The starting design was a 92-residue minibinder modelled against a 3-hydroxyacyl-ACP dehydratase from Streptomycetaceae. No binder described here was made or tested; all structures and binding effects are predictions.

Target sequence: MPEARRRAAPLDAVDDIVQVSDSEITATKSVHAGDPYLEGHYPDFTIYPGVFIMESVNQTVDAYVARTFGADRIADLTTVTSARFTSPVLPGDTLQVSCKLVVQGDDLAVDANCRNALGEAAARLKLVYRITDGGIR

Starting binder: MKKEFDEIVSGRFKDEEEAEKVFNALLFGTGYEFDITSALGFKRLKQEDLKKLAEKEDKVKLGNIVVVPNEVKDDDGEIVYQVVAIRVTEVN

Predicted complex (target, then binder):
Amino acid sequence: MPEARRRAAPLDAVDDIVQVSDSEITATKSVHAGDPYLEGHYPDFTIYPGVFIMESVNQTVDAYVARTFGADRIADLTTVTSARFTSPVLPGDTLQVSCKLVVQGDDLAVDANCRNALGEAAARLKLVYRITDGGIR
Amino acid sequence: MKKEFDEIVSGRFKDEEEAEKVFNALLFGTGYEFDITSALGFKRLKQEDLKKLAEKEDKVKLGNIVVVPNEVKDDDGEIVYQVVAIRVTEVN
């Protein structure tokens, strides 16, 4: 394989980055009833899946890494330390992903708090990423 | 038309109940919790393995993502329960 690992992303797991600093980043994702990722699973029970919540967090962390370390750097998820999925994120809702990040050499420790539009906890994820060169081929 | 298979996350679990909790958490995103140190993450599974996993009949498709339960044997011959989330992208 002659090229670096490529992310084939649904580009819509994050809509907006609404705050970023050296140690924090916040993003939002609006969940729509007609979104393609909701089809084909359970047509009469529609929820933003846990794996998509994780992808929203991954894309948020990638935005932080690109801003902080350069557009050719990416975050590879190496460890899910813990995950808690509580309140559902339903069509018509908005997911707010608030990440606190600590850089530890080439590793990035992330505490992600995900809330629905009512401010209820939808997920709490504790993750470790490795920062790598993704844009250089 | 060609498909590409990208690992989002995977893990191997000796405890079937733990693997089921992770599988359901990835599907539903509500009412599940787990504490996993290094069992779940990006394990860099080979493309050939990702393609085979993404074609399994017991996969659950969520748009362009599939979540797949699997059983493998470890080095000691014991059954190990695997959960894999894969993004499937069509490439022209």
């Amino acid at each position: 394989m002659p090229e670096a690992r490529r992310r084939a992303a649904p580009l819509d797991a994050v809509d907006d980055i609404v705050q970023v600093s050296d140690s924090e980043i916040t993003a939002t994702k609006s969940v729509h009833a007609g979104d393609p990722y909701l089809e084909g699973h359970y047509p009469d029970f529609t929820i933003y899946p846990g794996v998509f919540i994780m992808e929203s967090v991954n894309q948020t962390v990638d935005a932080y890494v690109a801003r902080t370390f350069g557009a050719d750097r990416i975050a590879d998820l190496t460890t899910v330390t813990s995950a808690r999925f509580t309140s559902p994120v339903l069509p018509g809702d908005t997911l707010q992903v608030s990440c606190k990040l600590v850089v530890q050499g080439d590793d990035l420790a992330v505490d992600a708090n995900c809330r629905n539009a009512l401010g209820e906890a939808a997920a709490r994820l504790k993750l470790v990423y490795r920062i790598t060169d993704g844009g250089i081929r | 038309m060609k498909k590409e298979f990208d690992e989002i996350v995977s893990g191997r679990f000796k405890d079937e109940e733990e693997a089921e909790k992770v599988f359901n958490a990835l599907l539903f995103g509500t009412g599940y919790e787990f504490d996993i140190t290094s069992a779940l993450g990006f394990k860099r599974l080979k493309q050939e393995d990702l393609k085979k996993l993404a074609e399994k009949e017991d996969k659950v498709k969520l748009g362009n993502i599939v979540v797949v339960p699997n059983e493998v044997k470890d080095d000691d011959g014991e059954i190990v329960y695997q959960v894999v989330a894969i993004r499937v992208t069509e490439v022209n």

The binder's Ile8, Val9, Leu26 and Ile65 gathered around a target helix carrying Val51, Phe52 and Met54, and Leu26 also made backbone hydrogen bonds with the target's Gly50 and Val51. A long binder loop, including Tyr32, Phe34, Leu40 and Phe42, ran along the target strand from Leu77 to Phe85, bonding backbone to backbone. Salt bridges joined the binder's Glu33 and Asp35 to the target's Arg84, its Arg44 to Asp76, and its Arg87 to Glu55.

Every step edited the current lead, initially this design, and was compared with it.

## Step 1: F34I

F34I was predicted to be harmless, with no real gain, so it was not kept. Like the phenylalanine, the binder's Ile34 lay against the target's Ala83 and hydrogen-bonded to its backbone, suggesting that this small patch needed no aromatic ring. The binder's Leu40 also stopped packing against the target's Val80, at no evident cost.

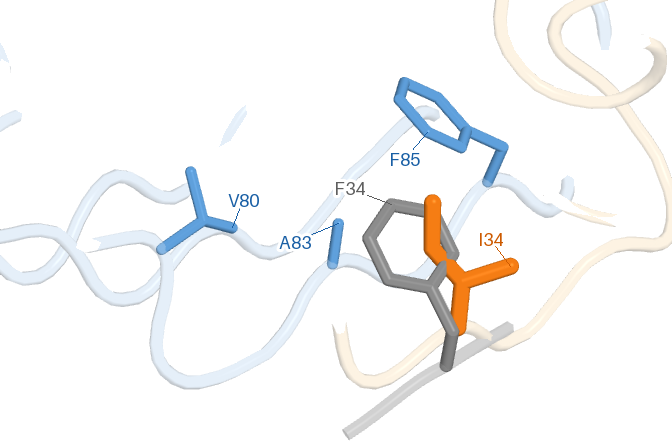
F34I near the target's Val80, Ala83 and Phe85, with the old side chain gray, the new one orange and target residues blue. The close-ups each come from a single predicted structure, whose polar contacts are dashed; only those that persist from model to model count as bonds in the text.

## Step 2: D6A, F34L and R87M

With D6A, F34L and R87M, predicted affinity was about the same, and the current lead stayed. Binder position 6 only grazed the target before and after, and Leu34 preserved the contacts with the target's Ala83. Met87 gave up the arginine's contact with the target's Ala8 and its salt bridge to Glu55, resting instead on Pro10 and Leu11. Hydrophobic contact may have offset the lost charge pair.

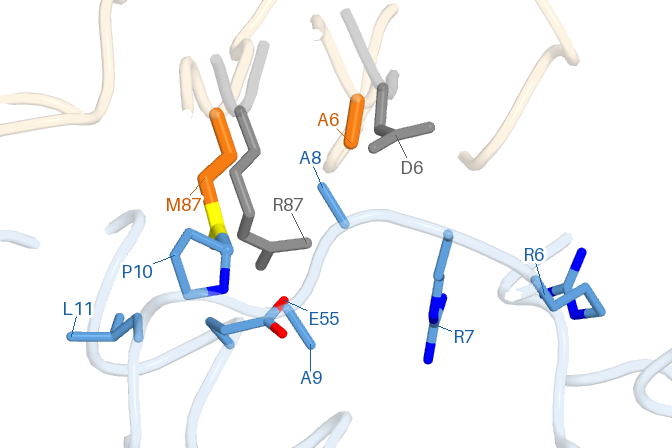
R87M and D6A beside the target's Arg6 to Leu11 and Glu55.

## Step 3: V9N

The predicted effect of V9N was negative. The binder's Val9 had touched the target's Met54 and Leu77, whereas Asn9 reached only Met54, and the binder's Leu40 lost its packing against the target's Val80. A polar amide was probably a poor match for these greasy neighbours, which offer little in return for the water it must shed.

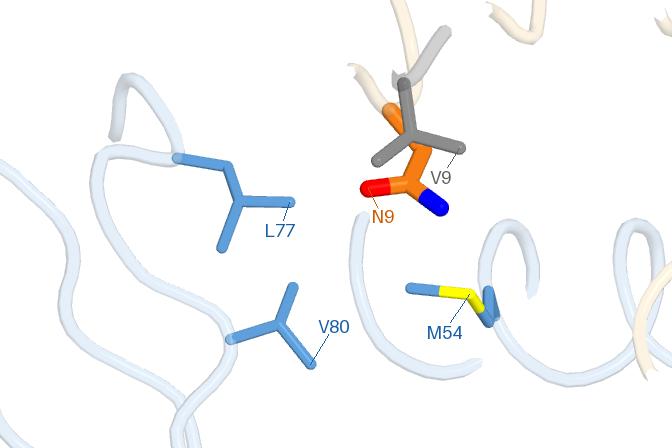
V9N with the target's Met54, Leu77 and Val80.

## Step 4: E4G

E4G left predicted affinity essentially unchanged and was set aside. Neither residue at binder position 4 made lasting contact with the target. The salt bridge from the binder's Glu33 to the target's Arg84 disappeared, which suggested that this pair was dispensable.

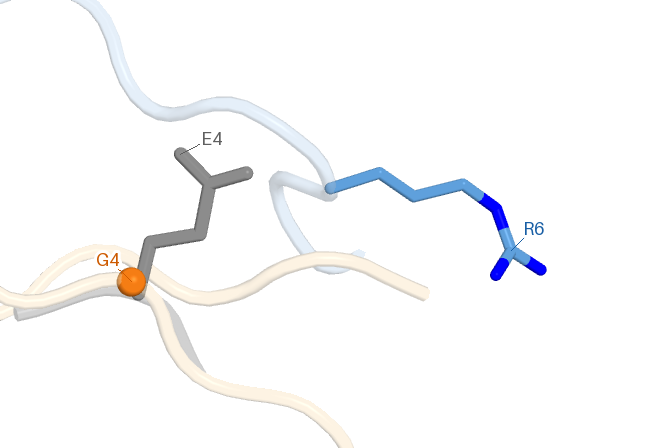
E4G near the target's Arg6.

## Step 5: K61Q

K61Q had a neutral predicted effect and was not adopted. The binder's Lys61 had only brushed the target's Gly40 and His41, and the glutamine made no consistent contact, so there was apparently little to lose.

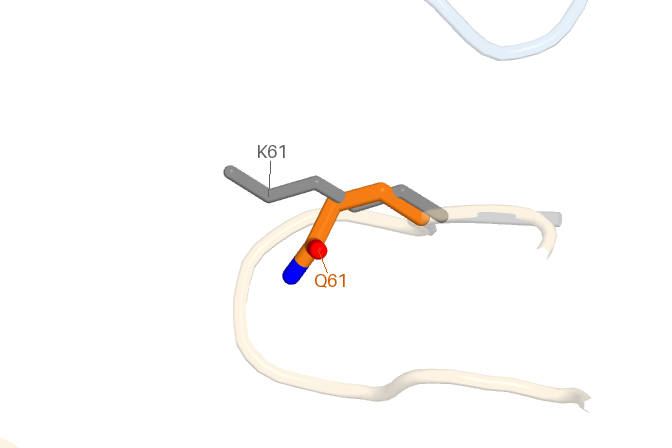
K61Q, with no target residue near enough to be drawn.

## Step 6: F42V

The F42V variant was predicted to bind more tightly and became the current lead. The binder's Phe42 had leaned on the target's Asp76 and bonded to the backbone of Leu77. Val42 instead packed against Leu77, with its backbone bond moved along to Thr78. Elsewhere, the binder's Ile8 gained contact with the target's Glu55.

Valine is compact and favors extended backbone shapes, so it plausibly fitted the strand edge better. It also had a hydrophobic partner where the ring had faced a charged one.

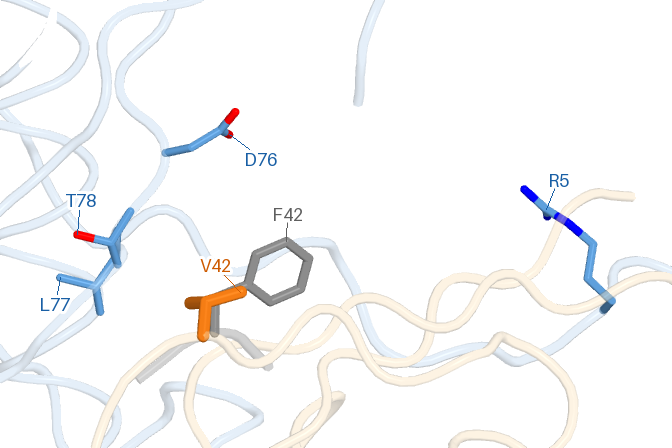
F42V beside the target's Asp76, Leu77 and Thr78.

## Step 7: F34Y, L40Y and N92Y

Together, F34Y, L40Y and N92Y were predicted to be harmful. The binder's Tyr34 merely skimmed the target's Ala83 and Arg84, Tyr40 lost the leucine's packing and backbone bond with the target's Val80, and position 92 stayed out of contact. The binder's Thr30 also left the target's Ile47 and Pro88. Despite new packing by the binder's Val9 and Tyr32, the loop seemed less well seated, though no single edit could be blamed.

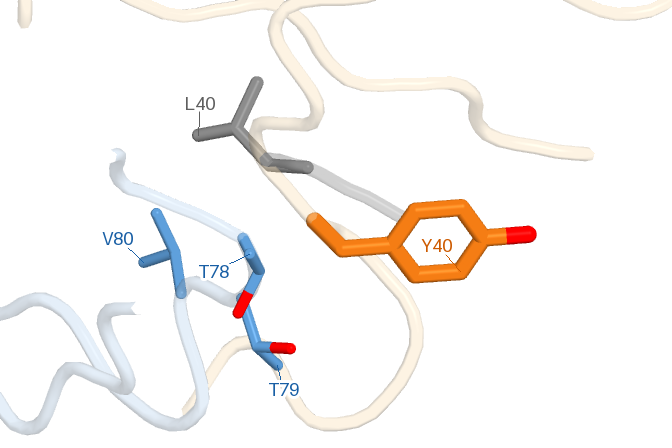
L40Y alongside the target's Thr78, Thr79 and Val80.

## Step 8: F28L, G29L and I65N

Predicted affinity was far lower with F28L, G29L and I65N. The model could not place this binder reliably, so its new contacts were unknown. In the current lead, Phe28 met the target's Tyr42, Ile65 covered the target's Val51 and Phe52, and Gly29 sat close to the target's Gly50 and Phe85, among others. A leucine may have had no room at the glycine's site, and asparagine would have suited the hydrophobic patch poorly, but these effects were not separated.

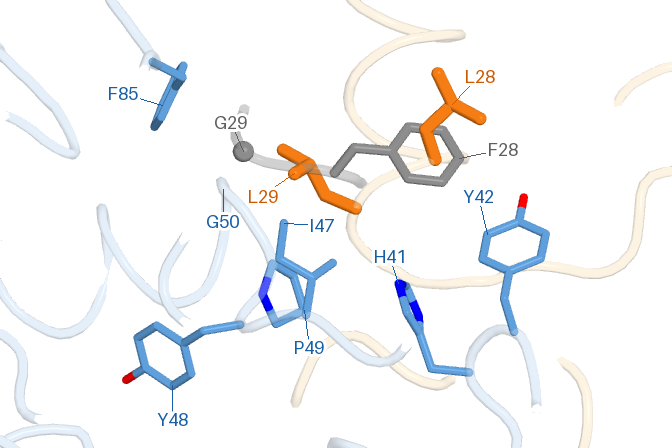
F28L and G29L laid onto the earlier design's pose, near the target's Tyr42, Pro49, Gly50 and Phe85.

## Step 9: L62Y

L62Y was predicted to weaken binding. The binder's Tyr62 retained the leucine's contacts with the target's Pro49 and Phe52 and added Gly40, while the binder's Val42, Asn64 and Val67 gained packing too. These contacts did not explain the decline, a reminder that touching more of a target need not improve a design.

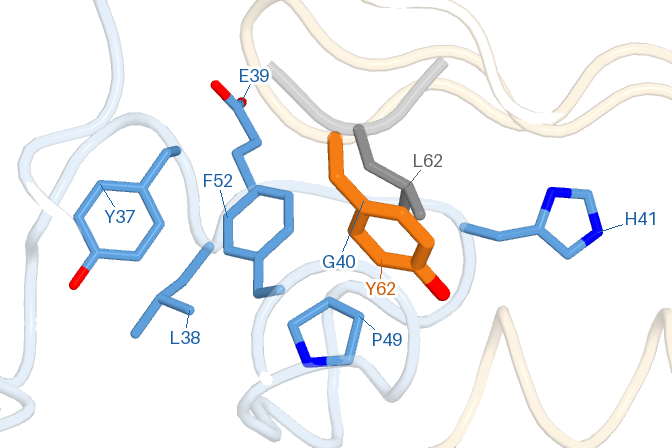
L62Y among the target's Gly40, Pro49 and Phe52.

## Step 10: L26Y

For L26Y, the predicted effect was negative. The binder's Tyr26 kept the backbone bonds to the target's Gly50 and Val51 and extended its packing from Val51 to Met54. Although some contacts formed elsewhere, the binder's Leu40 let go of the target's Val80, and its Val42 came off Leu77. The bulkier ring may have shifted the binder enough to loosen the distant end of the loop.

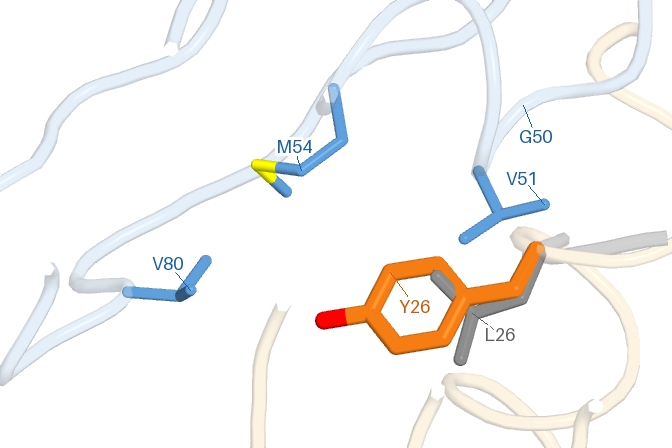
L26Y with the target's Gly50, Val51, Met54 and Val80.

## Step 11: E4K

E4K was predicted to be harmless but no improvement, so the current lead stood. Binder position 4 remained clear of the target, which probably explained why reversing its charge mattered so little.

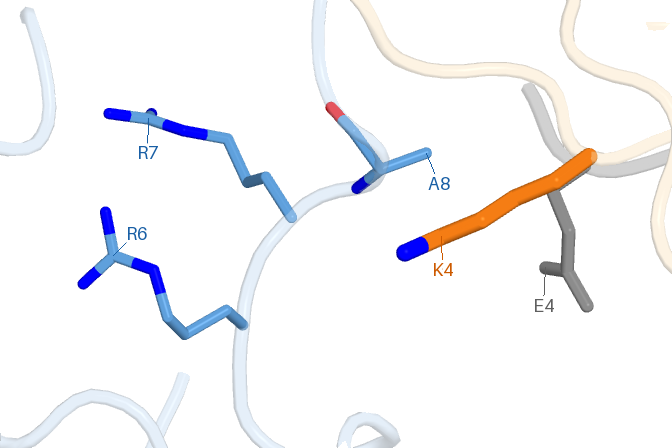
E4K near the target's Arg6, Arg7 and Ala8.

## Step 12: L26I, L27Y and F34I

The variant carrying L26I, L27Y and F34I was predicted to bind far more weakly. The binder's Ile26 kept its backbone bonds but packed against the target's Met54 instead of Val51. Tyr27 pressed on the target's His41 and Tyr42, where the leucine had only grazed Pro49 and Gly50. Ile34 still met the target's Ala83 and regained a backbone bond to it. Since F34I alone had been tolerated in the starting design, suspicion fell on the two helix edits.

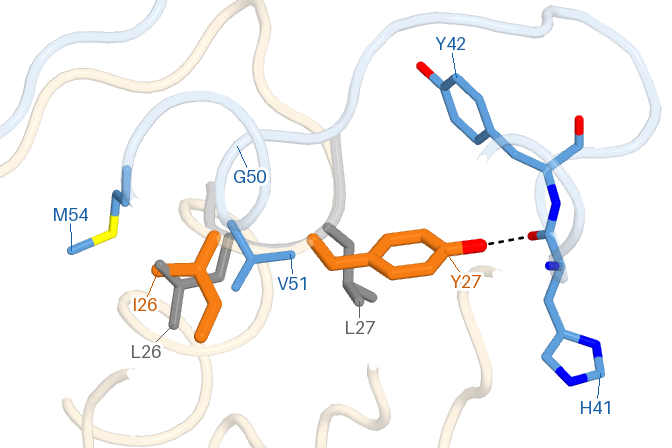
L26I and L27Y near the target's His41, Tyr42, Gly50, Val51 and Met54.

## Step 13: V9S, L27F and N64F

V9S, L27F and N64F had a large negative predicted effect. The binder's Ser9 scarcely reached the target's Met54, which the valine had packed against. Phe27 only brushed the target's His41 and Pro49, and Phe64 exchanged the asparagine's packing on the target's Ala8 for a glancing touch of Pro10. The binder's Ile8 also lost the target's Glu55. The result echoed step 3's polar substitution at position 9, though either new ring could have contributed.

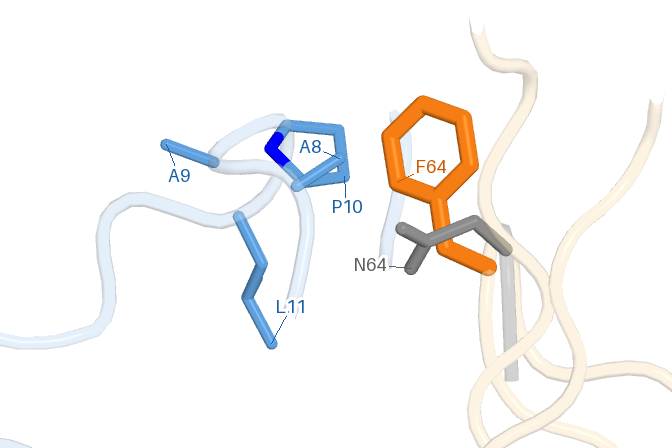
N64F beside the target's Ala8, Ala9, Pro10 and Leu11.

## Step 14: D35N, G63S and E90T

Combining D35N, G63S and E90T lowered predicted affinity. Uncharged Asn35 could not maintain the binder's salt bridge to the target's Arg84. Ser63 gained packing against the target's Tyr37, and Thr90 lightly touched the target's Ala8. The binder's Leu40 lost both its packing and its backbone bond with the target's Val80, so a weaker hold along the strand may have outweighed the gains.

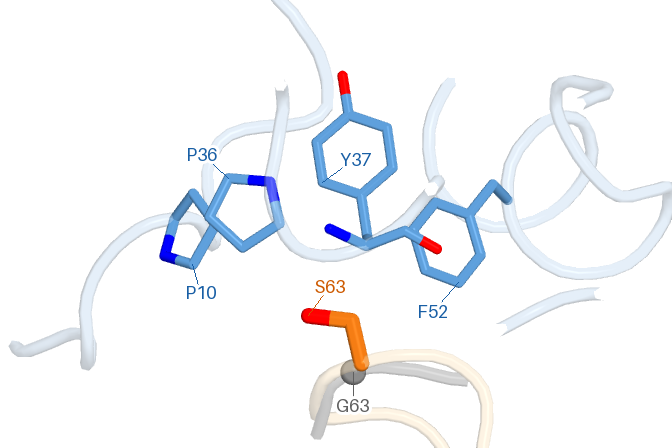
G63S near the target's Pro10, Pro36, Tyr37 and Phe52.

## Step 15: D35L, S38Y and E90Q

The set D35L, S38Y and E90Q was predicted to be harmful. The binder's Leu35 traded the salt bridge with the target's Arg84 for packing on Ser82, and position 90 stayed away from the target. Tyr38 settled on the target's Val80, which the serine had hardly touched, while the binder's Leu40 moved from Val80 to Thr78 and its Val42 left Leu77. The ring may have displaced Leu40, but the missing charge was an equally plausible cause.

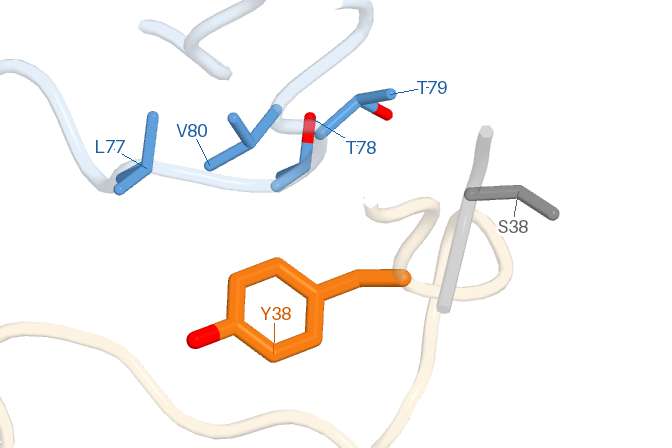
S38Y near the target's Leu77 to Val80, with the old binder laid onto the new pose.

## Step 16: V42W

Predicted affinity was lower for V42W. The binder's Trp42 made no stable contact, losing the valine's packing on the target's Leu77 and its backbone bond to Thr78. The binder's Leu40 detached from the target's Val80 as well. Valine had now outperformed both phenylalanine and tryptophan, suggesting that large rings fitted this strand edge poorly.

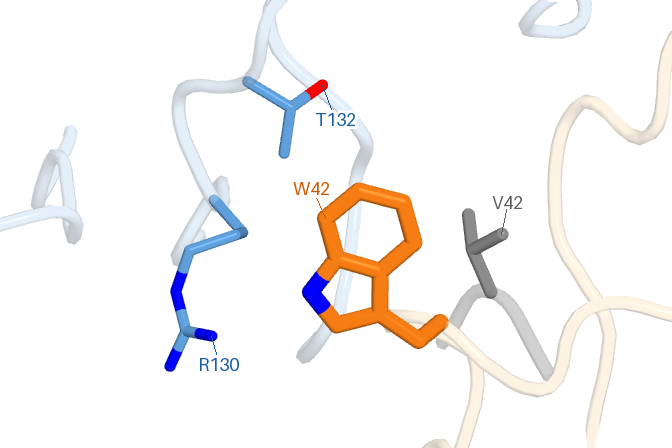
V42W near the target's Arg130 and Thr132, with the old binder laid onto the new pose.

## Step 17: L26M, L27F and E90D

With L26M, L27F and E90D, the binder was predicted to bind much more weakly. Its Met26 kept the leucine's contacts and added the target's Met54, Phe27 lay against the target's Tyr42, and Asp90 made no lasting contact. The binder's Arg87 also picked up the target's Pro10. Nothing here accounted for so large a drop, though step 12 had likewise altered positions 26 and 27 together.

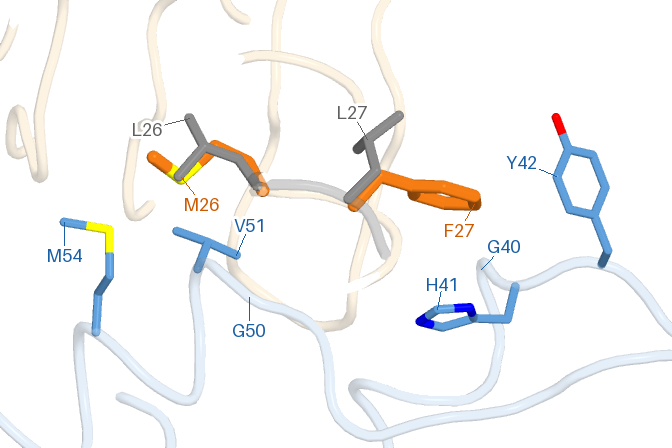
L26M and L27F near the target's His41, Tyr42, Gly50, Val51 and Met54.

## Step 18: K3L, E4K and D6E

K3L, E4K and D6E were jointly predicted to be helpful, and this variant became the current lead. None of these binder positions held a steady target contact before or after, and the binder's Thr30 lost its packing on the target's Ile47, so contacts did not explain the gain. E4K alone had been neutral, pointing to the other edits or the combination, perhaps acting through the binder's own first strand.

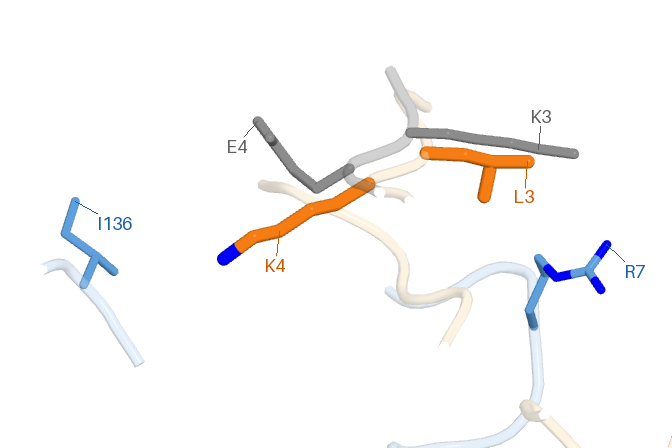
E4K and K3L near the target's Arg7 and Ile136.

## Step 19: L27F

L27F alone had a negative predicted effect. The binder's Leu27 had lightly touched the target's Phe45, Pro49 and Gly50, whereas Phe27 packed against Tyr42 and Phe45. Every variant with an aromatic residue here had fared worse, and this one isolated the edit. Possibly the ring disturbed the seating of the binder's helix, though the contacts did not show how.

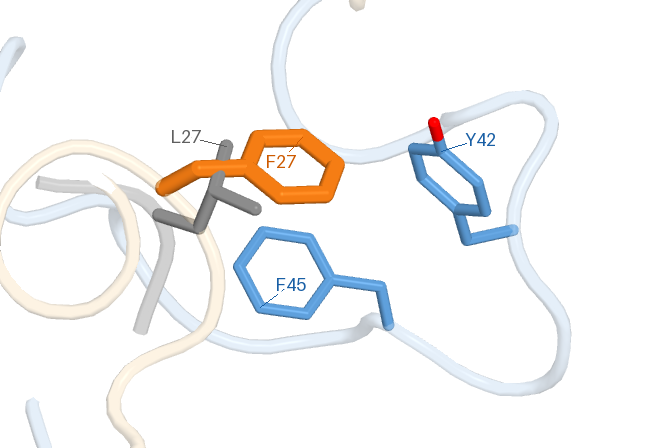
L27F beside the target's Tyr42 and Phe45.

## What the target wants from a binder

The best design came from step 18 and carried K3L, E4K, D6E and F42V. It was predicted to bind far more tightly than the starting design, with a confidently modelled interface.

Final binder: MKLKFEEIVSGRFKDEEEAEKVFNALLFGTGYEFDITSALGVKRLKQEDLKKLAEKEDKVKLGNIVVVPNEVKDDDGEIVYQVVAIRVTEVN

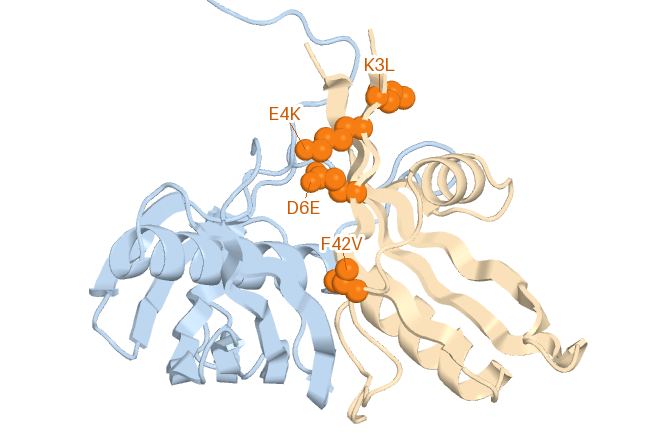
The whole final complex, with the target pale blue, the binder pale orange and side chains that differ from the start as orange spheres.

The predictions favored hydrophobic, non-aromatic side chains around the target's Pro49 to Met54: the binder's Ile8, Val9, Leu26, Leu62 and Ile65, with Leu26 also bonding to the backbone of the target's Gly50 and Val51. Asparagine at binder position 9 and rings at 26, 27 or 62 each lowered predicted affinity, even when the rings added contacts. Keeping the binder's Gly29 and Ile65 looked prudent, although they were only changed as part of a group.

Along the target's strand, the predictions favored backbone pairing supported by modest side chains: the binder's Val42 at Leu77 and Thr78, Leu40 at Val80, and Tyr32 bonded to Phe85. A large ring at binder position 42 was disfavored, and every variant that lost the backbone bond to the target's Val80 fared worse. The binder's Asp35, opposite the target's Arg84, also seemed worth retaining, though its role was never isolated. Binder positions 4, 34 and 61 tolerated the single edits tried. Above all, the predictions favored avoiding extra bulk or polarity that might unsettle the hydrophobic patch or the strand pairing.